Engineer: The target is the cobalamin biosynthesis protein CbiX from Nitrosomonadales, possibly just one domain of it. The site mixes nonpolar side chains with charged helix surfaces and a strand's polar backbone. How does a nanobody cover the greasy parts without burying polar groups unpaired?

The target sequence is: MASAIILFAHGARDPEWARPFHGILARLQQILPDTPVMVAYLECVQPTLADAVTQLAEEGTTSITLIPMFLARGGHLKEDLPKRLDLIRQQHPELNFNISPAIGEVDAILQNLADWVYQEHQRNKKPA

The starting nanobody is: EVQLVESGGGLVEAGGSLRLSCVASGLIFEFYSMAWFRQVPGQEREFVSHISSTGSKTYYADSVKGRFTISRDNAKNAMYLQMNELKPDDTAVYYCAARDALYGGFRPDRGYEFWGQGTQVTVSS

Structure prediction before any mutation:
């Protein structure tokens, strides 16, 4: 059965804004070479979440893993995403959606961020 | 402005080889999947081959599989098509195309935003 990943991100007009997502894509292609990965955007850039889901469904996708790529859950993520998902599920009742926590809510990610911050701080403190 | 410029087309005898090149400018090349399409006048454009933004995944149309090899060099902003064992049926204008790698999906033949002007390949019998 065909599965796909959507990284749901804020979006920005500057194409360099997408560079971290290309980095994620490159790493995922190494470990999941047959799984499509799309980015869908909240603002500024196409596709929207609904458009990305429609495209994948038209291409035969039956299962989507949705990853909210936000460090913090602001108001529109708390309130707007569930509403958007409800509408999408109504439009695509055959699709299985698996929504993860936002990346900022994942303990392993927070631990890696803290470790990196610690190491950067230690570089500045090293005695001569 | 984005530009894709093909080169390397020409006249070749059946059984011969050609290598096409496509050089891109005006985009962040490593953010794009690339493809070759071809078209004979009066016919629909045909998908030939696709290569992912990192080069790790390739797709080929059945008609060219085993004879053509797509590759890319991101340091040179270039994509290539090595065409071996050429047949008269390979005669066409060959187009370079670019698609945002974050476009995703299962279909390698859709979603291309930028296109080159084409280069003629003619295979004589």
């Amino acid at each position: 059965m065909a599965s796909a990943i959507i990284l749901f991100a804020h979006g920005a007009r500057d194409p360099e804004w997408a560079r971290p997502f290309h980095g994620i894509l490159a790493r995922l292609q190494q470990i999941l070479p047959d799984t499509p990965v799309m980015v869908a955007y909240l603002e500024c850039v196409q596709p929207t979440l609904a458009d990305a889901v429609t495209q994948l469904a038209e291409e035969g996708t039956t299962s989507i893993t949705l990853i909210p790529m936000f460090l913090a859950r602001g108001g529109h993520l708390k309130e707007d995403l569930p509403k958007r998902l409800d509408l999408i599920r109504q439009q695509h009742p055959e699709l299985n959606f698996n929504i993860s926590p936002a990346i900022g809510e994942v303990d392993a990610i927070l631990q890696n961020l803290a470790d990196w911050v610690y190491q950067e701080h230690q570089r500045n403190k090293k005695p001569a | 402005e984005v530009q894709l410029v093909e080169s390397g087309g020409g006249l070749v005898e059946a059984g011969g080889s050609l290598r096409l090149s496509c050089v891109a400018s005006g985009l962040i090349f490593e953010f794009y999947s690339m493809a070759w399409f071809r078209q004979v006048p009066g016919q629909e454009r045909e998908f030939v081959s696709h290569i992912s933004s990192t080069g790790s995944k390739t797709y080929y149309a059945d008609s060219v599989k085993g004879r053509f090899t797509i590759s890319r060099d991101n340091a040179k902003n270039a994509m290539y098509l090595q065409m071996n064992e050429l047949k008269p049926d390979d005669t066409a204008v060959y187009y370079c195309a670019a698609r945002d790698a974050l476009y995703g999906g299962f279909r390698p033949d859709r979603g291309y935003e930028f296109w080159g002007q084409g280069t003629q390949v003619t295979v004589s019998s």

Analyst: Every structure and binding effect here, however plausible, is computed rather than measured. Numbering runs sequentially along each chain, not by an antibody scheme. All mutations are in the binder, and each variant is compared with the parent, the best design so far.

Engineer: Say we introduce p.Ser56Asp in CDR2 and p.Ala101Phe in CDR3. Ser56 grazes target Gln29 and Gln30, and Ala101 grazes target His22 and Leu25. Gain, loss, or no real change?

Analyst: A large predicted loss, with no reliable pose. A phenyl ring may crowd the target helix, though the new charge could also be responsible.

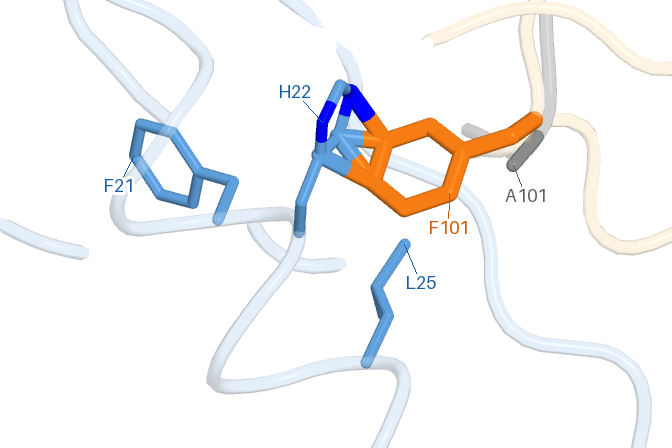
The p.Ala101Phe site with target Phe21, His22 and Leu25; close-ups show the old side chain gray, the new one orange and the target blue. In every panel, a dashed line is a polar contact in that particular model; the description keeps to bonds found in a majority of the models.

Engineer: Is p.Lys57Arg with p.Gly105Phe worth synthesizing for tighter binding? CDR2's Lys57 brushes target Pro33 and Asp34; CDR3's Gly105 brushes target Pro36, Met38, Gln55, Leu56 and Glu59.

Analyst: Probably not; predicted binding is about unchanged, so the parent stays. Arg57 rests on target Pro33 and hydrogen-bonds to its backbone. Phe105 lies against target Gln55, which gains a backbone hydrogen bond with binder Tyr103. Binder Arg107 leaves target Glu59, perhaps offsetting those additions.

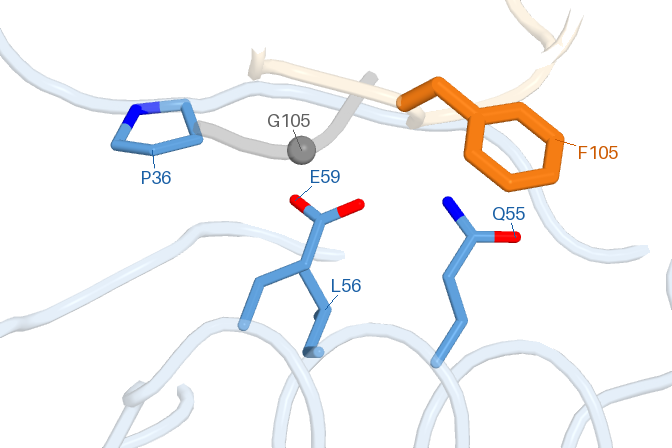
Mutation p.Gly105Phe beside target Pro36, Gln55, Leu56 and Glu59.

Engineer: Suppose someone swaps in p.Phe31Ile and p.Lys57Ile. Phe31, in CDR1, sits against target Arg19 and His22, while Lys57 skims the target's Pro33 loop. An upgrade?

Analyst: No, a steep predicted downgrade, without a dependable pose. A flat ring suits arginine and histidine neighbors, and branched isoleucine may be a poor substitute, but Lys57 changes too.

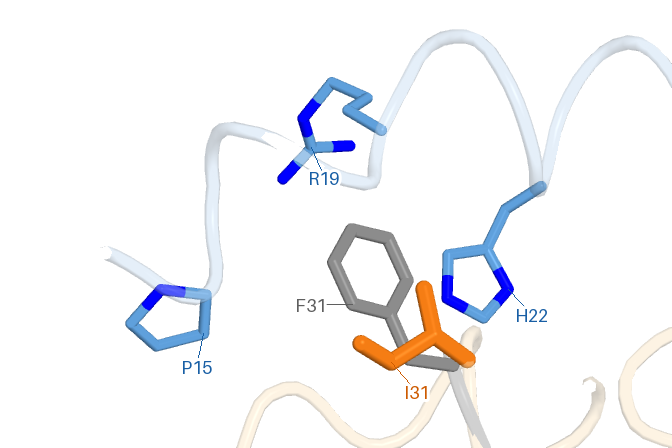
Mutation p.Phe31Ile overlaid on the parent's pose, with target Pro15, Arg19 and His22.

Engineer: Consider p.Phe31Tyr with p.Gly105Val, changing the ring on target Arg19 and His22 and the glycine near target Gln55. Does that raise, lower or preserve binding?

Analyst: It lowers predicted binding sharply, and the pose is uncertain. The added hydroxyl may lack a partner, or valine's branching may strain CDR3.

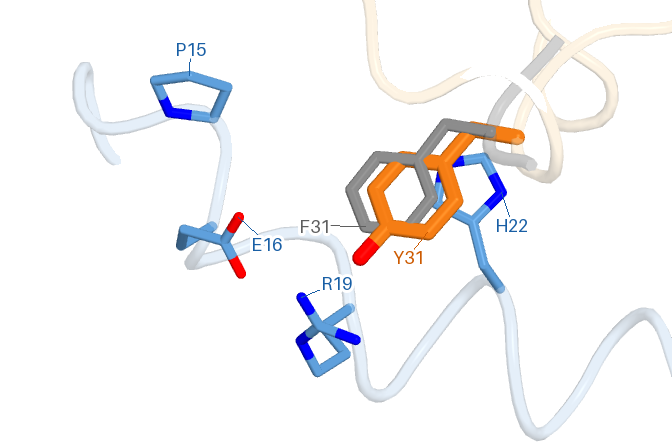
Mutation p.Phe31Tyr with target Pro15, Glu16, Arg19 and His22.

Engineer: Do p.Gly104Leu and p.Phe106Asp, both in CDR3, compromise binding? Gly104 lightly touches target Val37, Met38 and Gln55. Phe106 contacts target Ala2 and Pro36 and makes a backbone hydrogen bond with target Glu59.

Analyst: Yes, severely in the prediction, with no trustworthy pose. Aspartate would replace nonpolar surface with negative charge near target Glu59, and leucine may not fit beside the strand.

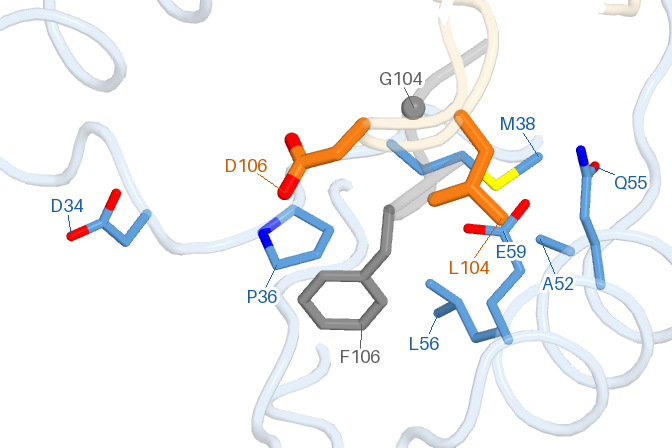
Mutations p.Phe106Asp and p.Gly104Leu among target Pro36, Met38, Gln55 and Glu59.

Engineer: True or false: p.Gly105Asn with p.Phe106Tyr changes binding very little. The glycine skims target Gln55, and the phenylalanine covers target Ala2 and Pro36.

Analyst: False; predicted binding plainly deteriorates, and no pose is convincing. Both mutations add polar groups, which may shed water without finding replacement partners.

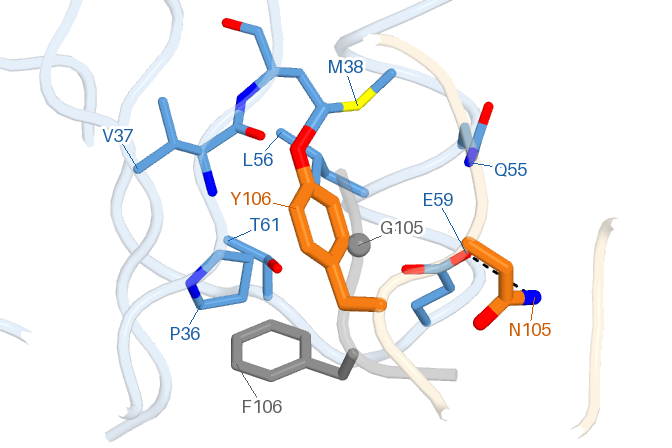
Mutations p.Phe106Tyr and p.Gly105Asn near target Pro36, Met38, Gln55 and Glu59.

Engineer: Say we make p.Ser52Asn and p.Gly104Leu. CDR2's Ser52 just reaches target Gln29, and Gly104 lies by target Val37 and Met38. Which way does binding go?

Analyst: Toward a large predicted loss, with the pose unresolved. Leu104 has now lost with different companions, suggesting that this position lacks room or needs glycine's backbone freedom.

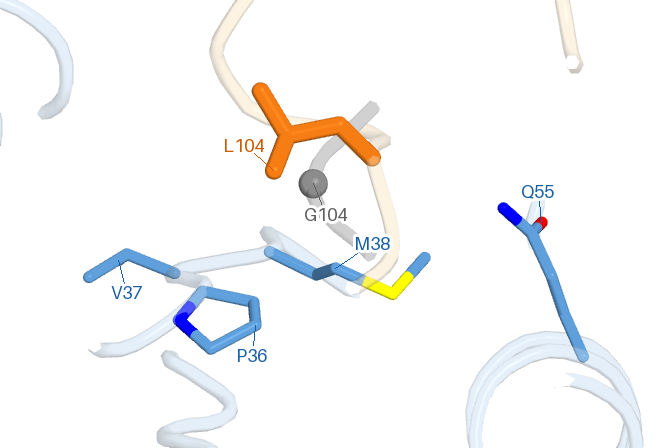
Mutation p.Gly104Leu beside target Pro36, Val37, Met38 and Gln55.

Engineer: Is p.Asp100Gly with p.Gly104Lys worth making? CDR3's Asp100 grazes target His22, and Gly104 has that light contact with the target strand.

Analyst: No, it is predicted to bind far worse, with no credible pose. Lysine brings bulk and charge to a largely nonpolar stretch, and Gly100 may also loosen the loop.

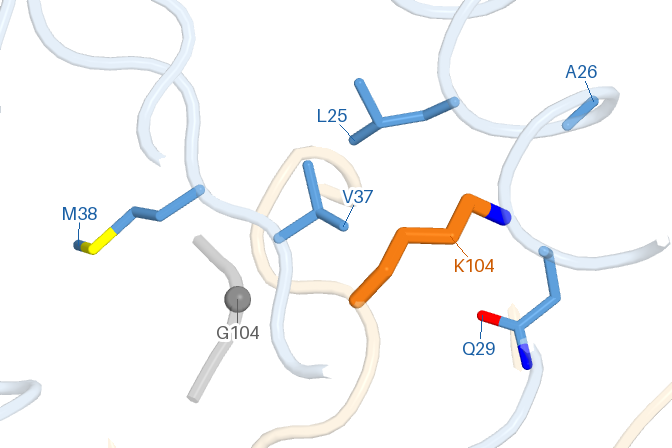
Mutation p.Gly104Lys with target Leu25, Gln29, Val37 and Met38.

Engineer: Would p.Phe31Ile with p.Ser53Arg be an upgrade? Phe31 leans on target Arg19 and His22; CDR2's Ser53 has no consistent target contact.

Analyst: No, a major predicted downgrade, lacking a reliable pose. The repeated loss with Ile31 suggests the ring matters, although Arg53 could do its own harm.

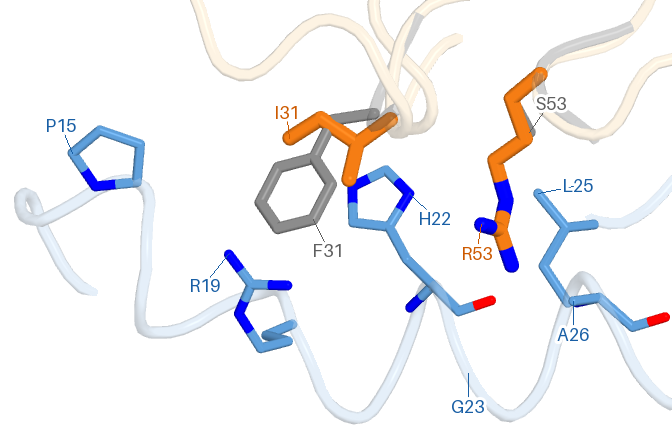
Mutations p.Phe31Ile and p.Ser53Arg superimposed on the parent's pose, near target Arg19, His22 and Ala26.

Engineer: Consider p.Ser53Val with p.Tyr103Glu. Ser53 makes no lasting contact, while CDR3's Tyr103 rests on target Gln55. Is binding raised, lowered or preserved?

Analyst: Greatly lowered, by prediction, and the pose is doubtful. Glu103 might be repelled by target Glu59, on the same helical face as Gln55. Val53's share is unknown.

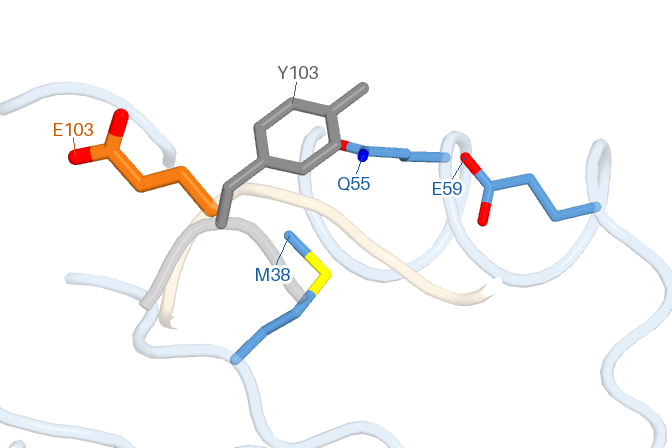
Mutation p.Tyr103Glu with target Met38, Gln55 and Glu59.

Engineer: Do p.Ile28Leu and p.Leu102Tyr compromise binding? CDR1's Ile28 contacts target Pro15 and Glu16. CDR3's Leu102 nestles among target Phe21, His22, Leu25 and Val39, hydrogen-bonding backbone to backbone with Val39.

Analyst: Yes, heavily in the prediction, leaving no dependable pose. Tyrosine may be too long and polar for that hollow and could disrupt the backbone pairing. Leu28 looks milder but isn't tested alone.

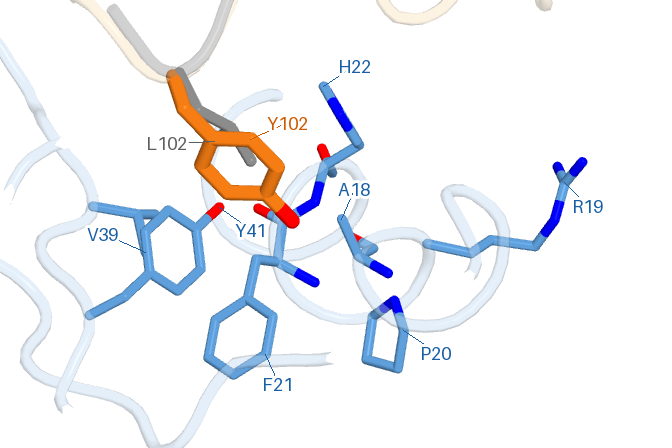
Mutation p.Leu102Tyr laid onto the parent's pose, with target Phe21, His22, Val39 and Tyr41.

Engineer: True or false: p.Asp100Asn with p.Phe106Ile makes little difference. Asp100 brushes target His22, and Phe106 meets target Ala2, Pro36 and Glu59.

Analyst: True, as predicted, so the parent is kept. Asn100 still brushes target His22. Ile106 contacts target Pro36, Leu56 and Glu59, retaining the backbone hydrogen bond, and binder Tyr103 reaches target Pro47. Position 106 apparently accepts a nonpolar side chain without a ring.

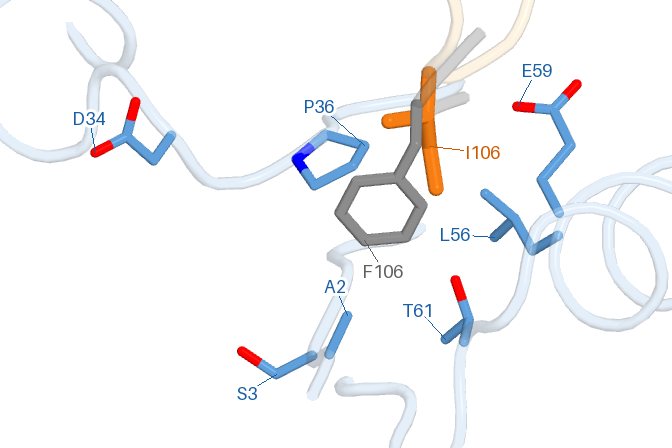
Mutation p.Phe106Ile among target Ala2, Pro36, Leu56 and Glu59.

Engineer: Say those same residues, one by target His22 and the other on target Pro36, undergo p.Asp100Arg and p.Phe106Tyr. Gain, loss, or neither?

Analyst: A large predicted loss, with no settled pose. Tyr106 again accompanies a decline, so its hydroxyl may be unwelcome, while the charge reversal at 100 may add to the damage.

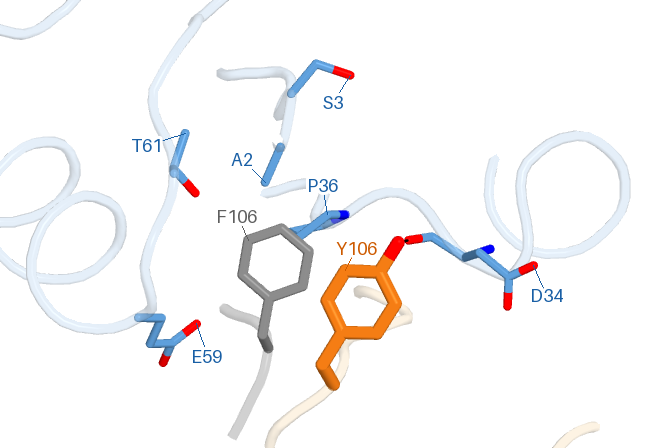
Mutation p.Phe106Tyr near target Ala2, Asp34, Pro36 and Glu59.

Engineer: Is p.Tyr103Arg with p.Gly105Phe worth synthesizing? Tyr103 lies against target Gln55, and Gly105 skims that helix and the target's Pro36 and Met38.

Analyst: Yes, likely worth it: predicted binding improves, and this becomes the parent. Arg103 reaches target Pro47 and hydrogen-bonds to target Gln55 through both backbone and side chain. Phe105 covers target Gln55 and Glu59, while binder Arg107 loses its Glu59 contact. Phe105 was neutral alongside Arg57, which hints that arginine's reach and hydrogen-bond donors help at 103, though the mutations may work together.

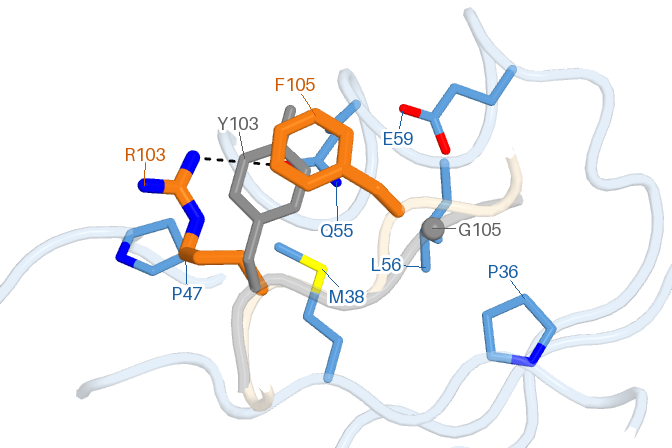
Mutations p.Tyr103Arg and p.Gly105Phe with target Pro47, Gln55, Leu56 and Glu59.

Engineer: Suppose someone adds p.Arg103Leu and p.Gly104Glu. Arg103 holds target Pro47 and Gln55; Gly104 lightly touches the target's Pro36 to Met38 stretch and the Gln55 helix. An upgrade?

Analyst: No, a severe predicted downgrade, with an uncertain pose. Leucine's side chain cannot hydrogen-bond, and glutamate may crowd position 104 while bringing negative charge near target Glu59.

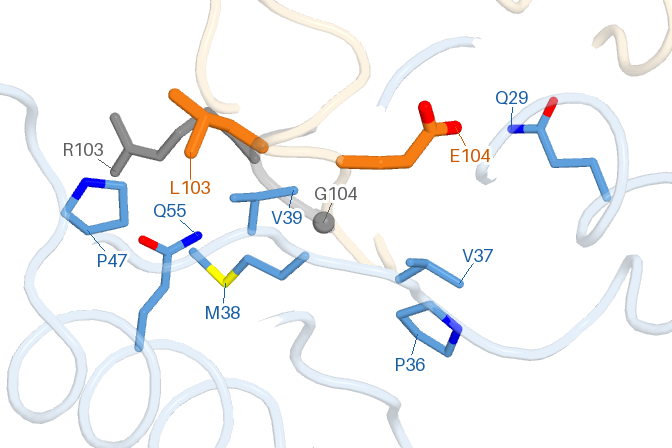
Mutations p.Arg103Leu and p.Gly104Glu near target Val37, Met38, Pro47 and Gln55.

Engineer: Consider p.Ser56Thr with p.Arg103Leu. Ser56 has no stable contact in this parent, and Arg103 engages target Pro47 and Gln55. What happens to binding?

Analyst: It is predicted to fall a long way. Thr56 only grazes target Gln29. Leu103 keeps the backbone hydrogen bond with target Gln55 but loses the side-chain bond and the target Pro47 contact. With Gly104 intact and a mild companion mutation, losing arginine is the likeliest cause.

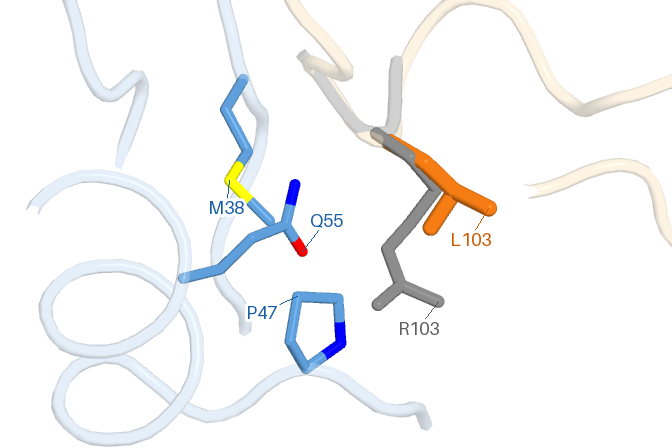
Mutation p.Arg103Leu with target Met38, Pro47 and Gln55.

Engineer: Do p.Phe106Leu and p.Glu113Asp compromise binding? Phe106 now contacts target Pro36 and Glu59, with a backbone hydrogen bond to the latter. CDR3's Glu113 has no steady contact.

Analyst: No, they are a predicted improvement, and both carry forward into the new parent. Leu106 settles against target Asp34, Thr35 and Pro36, giving up the Glu59 contacts. A smaller, flexible nonpolar side chain may fit that loop better. Asp113 still makes no steady contact, but an indirect contribution remains possible.

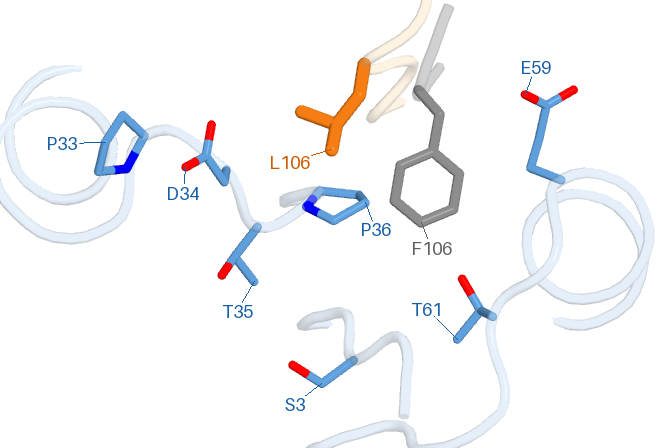
Mutation p.Phe106Leu beside target Asp34, Thr35, Pro36 and Glu59.

Engineer: True or false: p.Phe31Tyr with p.Leu106Arg changes binding very little. Phe31 sits on target Arg19 and His22, and Leu106 on target Asp34, Thr35 and Pro36.

Analyst: False; predicted binding deteriorates greatly. Tyr31 retains the ring's contacts. Arg106 touches target Pro36 and Glu59 and hydrogen-bonds to target Thr61 and the Ser3 backbone, while its own backbone bonds to Glu59. Binder Lys57 gains a salt bridge with target Asp34. However, binder Glu30 loses its salt bridge with target Arg19, binder Ile28 leaves target Pro15, and binder Phe105 leaves target Glu59. The new polar bonds may not repay those losses, and either mutation could be responsible.

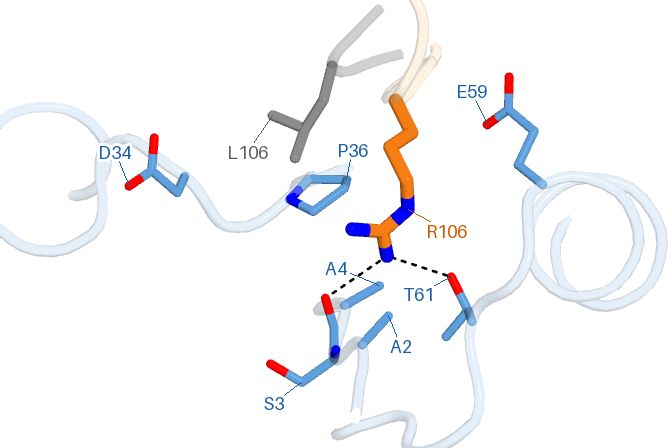
Mutation p.Leu106Arg among target Ser3, Pro36, Glu59 and Thr61.

Engineer: Which design comes out best overall?

Analyst: The one carrying p.Tyr103Arg, p.Gly105Phe, p.Phe106Leu and p.Glu113Asp. It is predicted to bind far better than the start, with moderate confidence in its interface.

Its sequence is: EVQLVESGGGLVEAGGSLRLSCVASGLIFEFYSMAWFRQVPGQEREFVSHISSTGSKTYYADSVKGRFTISRDNAKNAMYLQMNELKPDDTAVYYCAARDALRGFLRPDRGYDFWGQGTQVTVSS

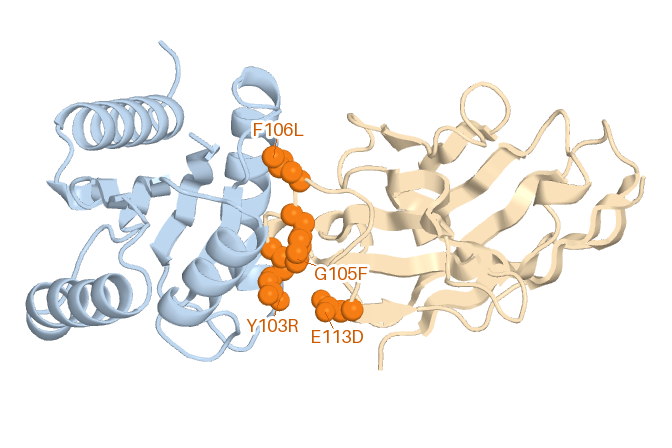
The whole final complex, with the target pale blue, the binder pale orange and side chains that differ from the start as orange spheres.

Engineer: So what does this target want from a binder?

Analyst: The predictions favor a CDR3 with leucine at 102, filling the hollow at target Phe21, His22, Leu25 and Val39 and pairing with the strand's backbone. They favor a long hydrogen-bond donor, arginine, at 103 for target Pro47 and Gln55, glycine at 104, phenylalanine at 105 over target Gln55 and Glu59, and a nonpolar side chain such as leucine at 106 against target Pro36.

Around that core, the modelled binder keeps Ile28 on target Pro15 and Glu16, Glu30 paired with target Arg19, and Phe31 on target Arg19 and His22. Binder Lys57 hydrogen-bonds to the target's Pro33 backbone, and binder Arg110 forms a salt bridge with target Glu59.

Since mutations come in pairs, individual blame remains an inference. Still, the predictions argue against isoleucine or tyrosine at 31, aromatic bulk at 101 or 102, leucine or glutamate at 103, large side chains at 104, and hydroxyls or charges at 106.